# Minibinder substitutions against a Streptomyces nitrite reductase small subunit

The starting design is a helical minibinder of 93 residues, modelled against the small subunit of nitrite reductase (NADH) from Streptomyces.

Target sequence: MSTPARKSRKVTAMTTMTPASAAPVDPADSTADWSAVCPLDVLPVEHGRAALLPDGSAVALFRLHTGEVYAVGNLDPFSGAPVICHGIVGDRDGVPVVTGPLGKEVFELATGRCLDDETARLPVHDVRLTGRVIEVSARRNTVETLVG

Starting design: MSEEELKEEILKLYEELPEKFKKDPVIRKIMEHLKDEEDVAIAGAALADYLEFMQKKGFKPVIPPEEPEDEEERLEFIRELVKELVEEAKKNQ

Binder helices 3 and 4 rest mostly on target loops. On helix 3, V26 and I30 pack against target P82, while H33 lies against target S79 and L102 and hydrogen-bonds to the S79 backbone. On helix 4, I42 meets target P101 and L102, A46 meets V83, D49 hydrogen-bonds to H86, and F53 covers A50. The binder loop that follows runs along the target's strands, with F59 on a patch including V37, A51 and L52, and V62 and P64 at target R49.

All structures and binding outcomes here are computed rather than measured. Substitutions are always in the binder, and each design is built from and compared with the reference, meaning the best design so far.

## 1. A46G/F53A

The A46G/F53A pair reduces predicted affinity for the target. Both positions are on helix 4, where A46 packs against target V83 and F53 against target A50. The variant cannot be placed reliably on the target, so its contacts are unknown. Both substitutions remove nonpolar surface, and glycine also tends to loosen a helix, but either or both could be responsible. The starting design remains the reference.

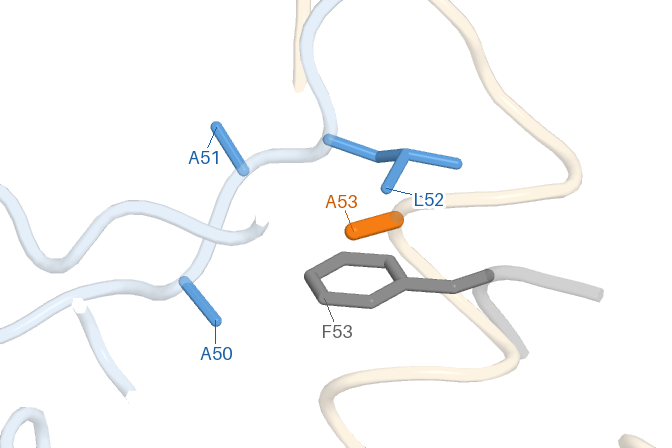
F53A beside target A50, A51 and L52, with the old side chain in gray, the new one in orange and target residues in blue. Only one of the repeated predictions is pictured each time, with dashes for its possible hydrogen bonds; the description keeps to bonds found in a majority of the models.

## 2. V26L

When you put V26L into the binder, predicted affinity rises. This helix 3 position packs against target P82 both before and after, and binder D49 gains a contact with target A50. A proline ring offers a nonpolar surface, which the longer leucine plausibly covers better. Leucine also suits a helix better than valine does. V26L is carried forward.

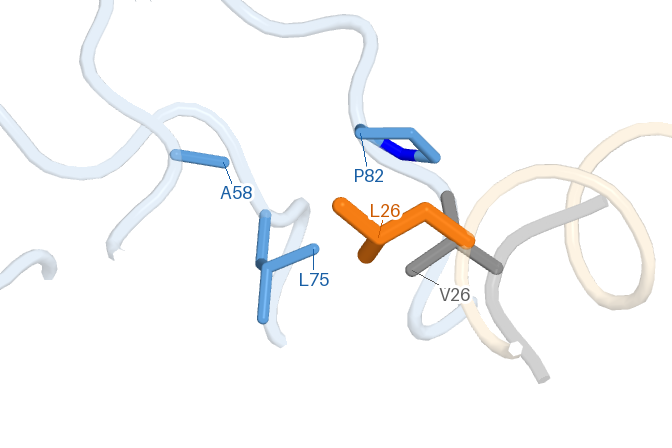
V26L with target A58, L75 and P82.

## 3. P61V

P61V is predicted to improve binding. In the binder loop, proline only grazes target V42, whereas valine settles against target V37, C38 and A51. Its neighbors engage too: binder K60 packs on target V37, and K60 and V62 form backbone hydrogen bonds with target L52 and A50, respectively. Binder A45 loses contact with target H86, and binder F59 with target V37.

Proline restricts the backbone, while valine favors an extended shape. The likely explanation is that the loop can now pair with the target like an extra strand. P61V joins the reference.

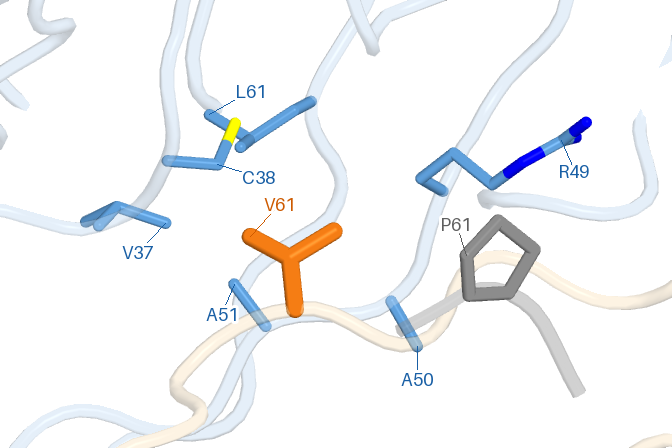
P61V with target V37, C38, A50 and A51, the old binder laid onto the new pose.

## 4. I30T

The I30T variant is a drop: it is predicted to bind the target much worse. Isoleucine on helix 3 packs against target P82, but threonine hardly reaches it. Threonine keeps the branched shape while being smaller and more polar, and a proline ring offers its hydroxyl no partner. This spot appears to need a substantial hydrophobic side chain.

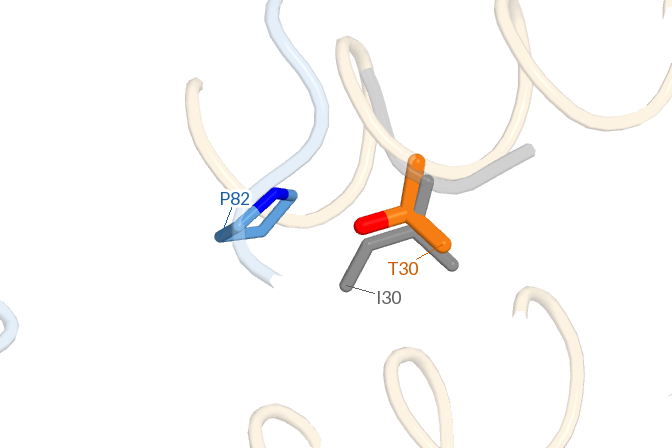
I30T next to target P82.

## 5. K29R

The K29R substitution sharply reduces predicted affinity. K29, on helix 3, packs against target G80, and with arginine there is no dependable model of the complex. The charge is unchanged, so shape may be the issue: the broad guanidinium group might not fit where lysine lies close to the target backbone. That is only a guess, and lysine stays.

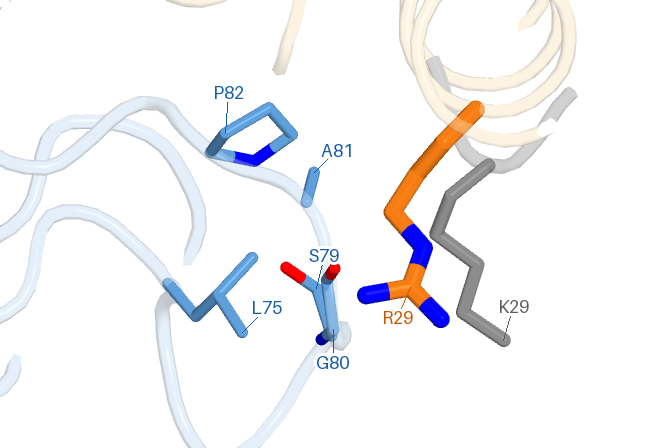
K29R with target S79, G80, A81 and P82, the variant laid onto the earlier design's pose.

## 6. D49L

With D49L in the binder, predicted affinity falls steeply. The helix 4 aspartate packs on target A50 and hydrogen-bonds to target H86, and the leucine variant finds no convincing placement. Leucine has a similar branching pattern but cannot accept a hydrogen bond, which suggests that the polar link to the histidine matters. D49 is retained.

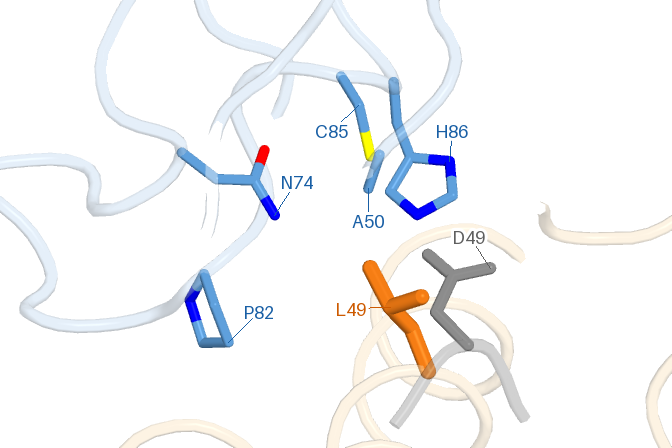
D49L among target A50, N74, P82, C85 and H86.

## 7. F59V

F59V is expected to strengthen binding. Although F59 touches the target in the starting design, it has no stable contact in the current reference, and neither does the valine replacing it. The contacts therefore don't explain the gain, though a smaller, strand-favoring residue might help the loop hold its extended shape. F59V is carried forward alongside V26L and P61V.

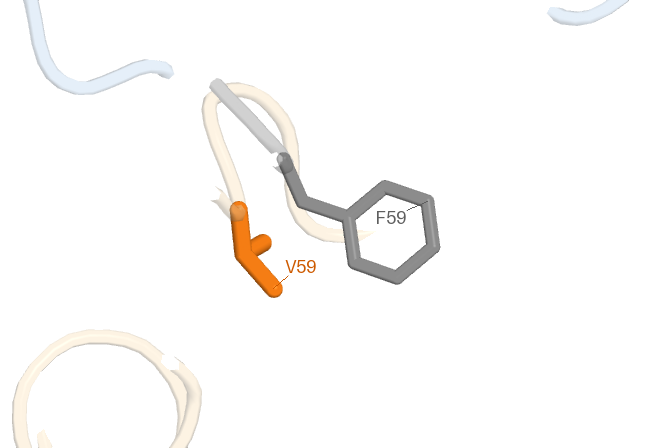
F59V, with no target residue close enough to be drawn.

## 8. L26V

The L26V variant is one to drop, with weaker predicted binding. Valine on helix 3 still packs against target P82, as leucine does. Elsewhere, binder V59 picks up target V37 and P54, and binder V62 packs on target A50. However, binder Y50 loses its hydrogen bond to target N74, and binder K60 comes off target V37.

This reversal agrees with design 2. Leucine is preferred in both backgrounds, perhaps because its reach seats the helix better on the proline.

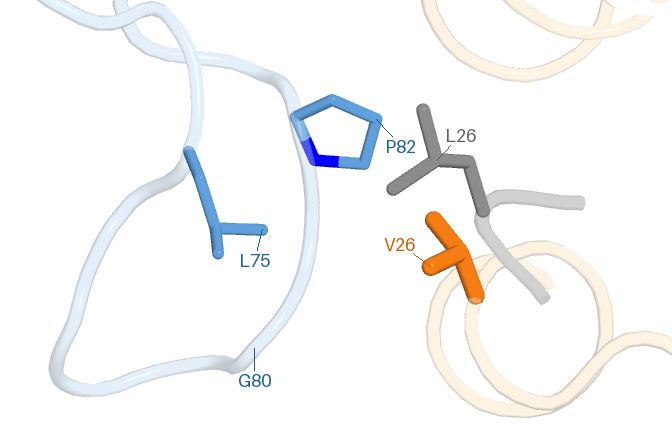
L26V with target L75, G80 and P82.

## 9. K60A

The K60A substitution lowers predicted affinity. In the binder loop, K60 packs on target V37, hydrogen-bonds to the backbone of target A36, and pairs its own backbone with target L52. Alanine keeps only that pairing.

The pose shifts as well. Binder Y50 gains target A58 and binder V59 gains target V37 and P54, while binder I42 leaves target H86 and binder D49 stops packing on target A50. Lysine seems useful for both its nonpolar stem and its polar tip, and it stays.

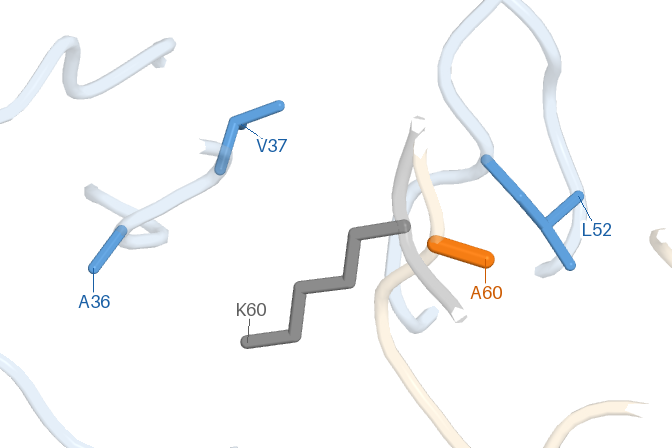
K60A beside target A36, V37 and L52.

## 10. F53V

Put F53V into the binder and predicted affinity falls. From helix 4, the phenylalanine ring spans target A50, A51 and L52, while valine reaches only L52. The binder shifts, with L26, H33 and V59 gaining target A58, A81 and V37, respectively. Meanwhile binder H33 leaves target S79, I42 leaves H86, and K60 leaves V37.

Small target alanines leave room that a large ring can fill, so valine is probably too short. That is consistent with design 1, although F53A was not tested alone.

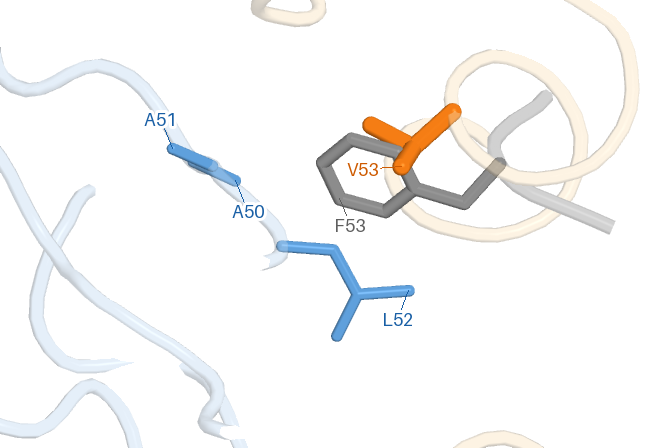
F53V against target A50, A51 and L52.

## 11. I30K

I30K is predicted to impair binding severely. The helix 3 isoleucine packs against target P82, and with lysine the complex no longer settles into a credible pose. Lysine has length, but it brings a charge to a nonpolar contact. Together with I30T, this points to a need for hydrophobic bulk at position 30.

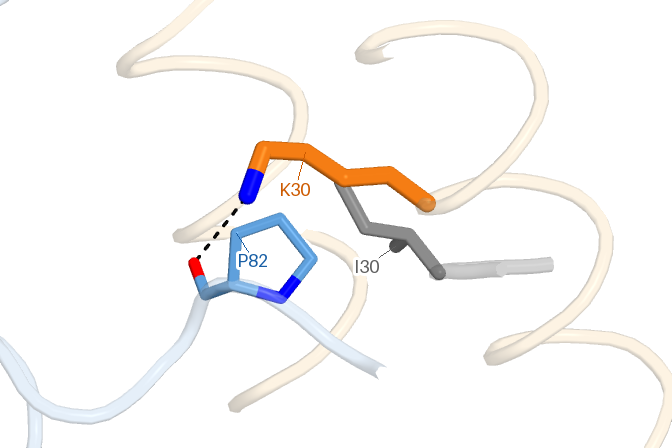
I30K next to target P82.

## 12. K22R/A45L

The K22R/A45L variant is a keeper, predicted to bind the target better. Position 22, on helix 2, makes no lasting target contact as either lysine or arginine. On helix 4, A45 only brushes target H86, whereas leucine packs against it.

Extra nonpolar contact with the histidine ring is a plausible source of the gain, but neither substitution is tested alone, so the credit cannot be assigned. Both enter the reference.

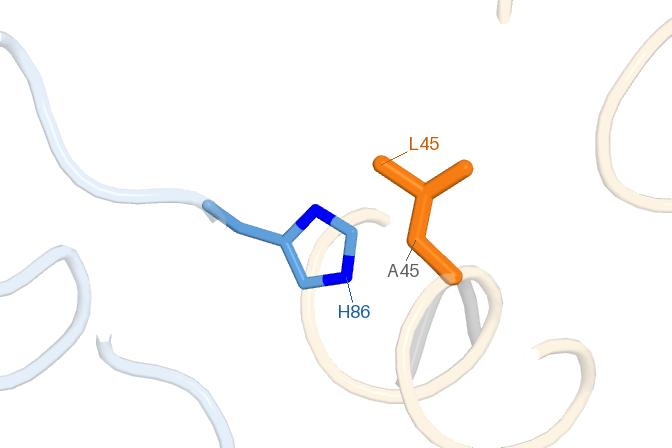
A45L beside target H86.

## 13. H33F

The H33F substitution weakens predicted binding. Histidine on helix 3 packs against target S79 and L102. Phenylalanine keeps L102 but trades S79 for A81, and binder D39 loses its contact with target L102. A smaller, polar ring may suit the serine side of this site better, as the starting design's hydrogen bond to the S79 backbone also suggests. H33 stays.

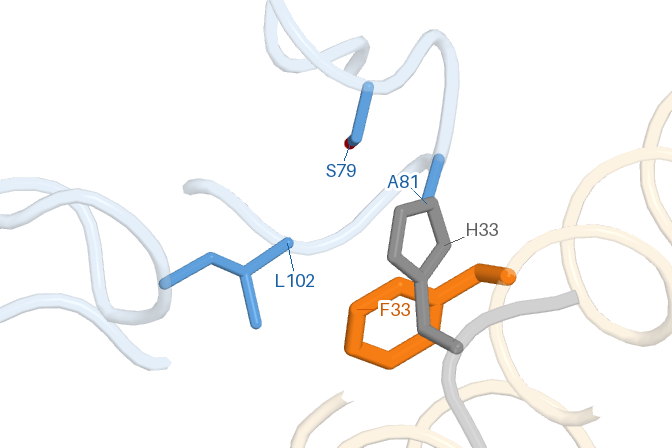
H33F with target S79, A81 and L102.

## 14. L85A

When L85A goes into the binder, predicted affinity drops. Neither residue at this helix 5 position makes steady contact with the target, yet the pose moves. Binder K60 loses both its hydrogen bond to target A36 and its packing on target V37, while binder V59 moves onto target V37 and P54. The effect looks indirect: leucine may support the fold that positions the binding loop. L85 is retained.

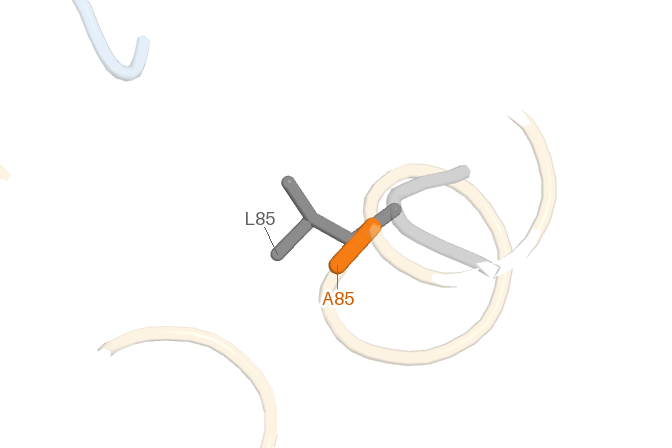
L85A, the old binder laid onto the new pose, with no target residue close enough to be drawn.

## 15. D39N/L85A

D39N/L85A is expected to impair binding. Position 39, on helix 4, packs against target L102 as either aspartate or asparagine, and position 85 remains out of contact. Binder V59 again gains target V37 and P54. Binder D49 stops packing on target A50, and the hydrogen bonds from binder Y50 to target N74 and binder K60 to target A36 disappear. Since L85A is unfavorable alone, it could account for this result. The reference is unchanged.

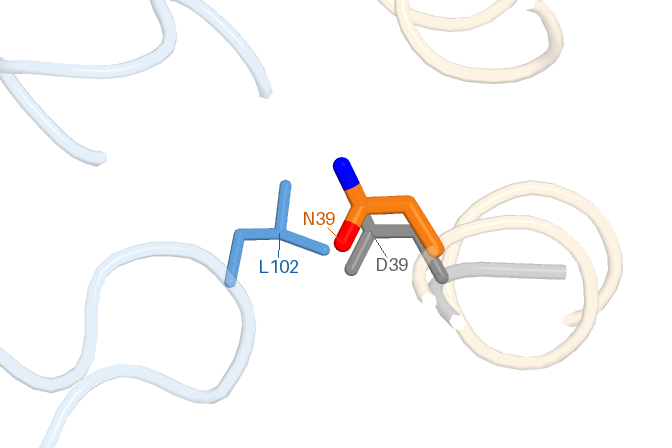
D39N from the double variant, beside target L102.

## 16. D39N

The D39N variant brings no real gain or loss in predicted binding. The pose shifts, but asparagine packs on target L102 just as aspartate does. The two are similar in size, and a leucine contact has no obvious use for a charge. This makes L85A the likelier cause of the loss in design 15. The reference keeps D39.

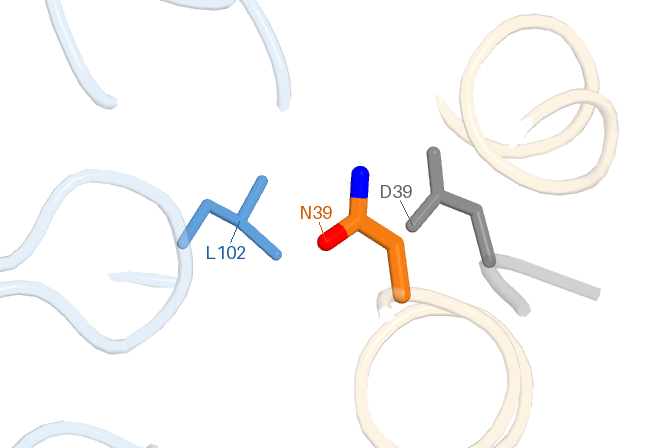
D39N alone, beside target L102.

## The best design and what the target wants

The best design is design 12, which carries K22R/V26L/A45L/F59V/P61V. It is predicted to bind far better than the starting design, with a confidently modelled interface.

Final sequence: MSEEELKEEILKLYEELPEKFRKDPLIRKIMEHLKDEEDVAIAGLALADYLEFMQKKGVKVVIPPEEPEDEEERLEFIRELVKELVEEAKKNQ

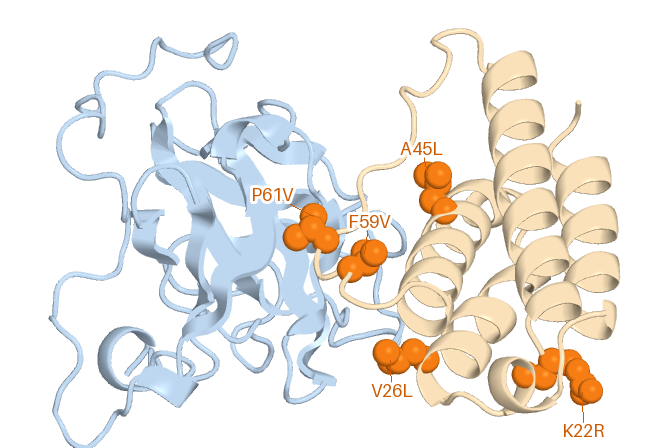
The final complex, with the target in pale blue, the binder in pale orange and side chains that differ from the start as orange spheres.

On binder helix 3, the predictions favor hydrophobic cover for target P82, using leucine at 26 and isoleucine at 30. Next to these, they prefer K29 against target G80 and H33 against target S79 and L102.

On helix 4, they favor aspartate at 49 to hydrogen-bond with target H86, and a large ring at 53 over target A50 to L52. Binder L45 also packs on target H86, though its benefit is seen only together with R22. Position 39 accepts aspartate or asparagine. Binder I42, on target V83, P101 and L102, and binder Y50, on target A58, P82 and N74, also carry the interface but are never varied.

In the binder loop, the predictions favor an extended backbone pairing with target A50 and L52. That means valine at 61 against target V37, C38 and A51, and lysine at 60 reaching target A36 and V37, with binder I63 and P64 lying on target R49. Valine is preferred to phenylalanine at 59, but the designs in which it moves onto target V37 all lose K60 contacts and fare worse.

The predictions argue against polar or charged residues at binder position 30, proline at 61, and smaller side chains at 26, 53 or 60. They also disfavor the seemingly mild K29R and H33F, removing the hydrogen-bonding group at 49, and trimming L85, even though it lies outside the interface.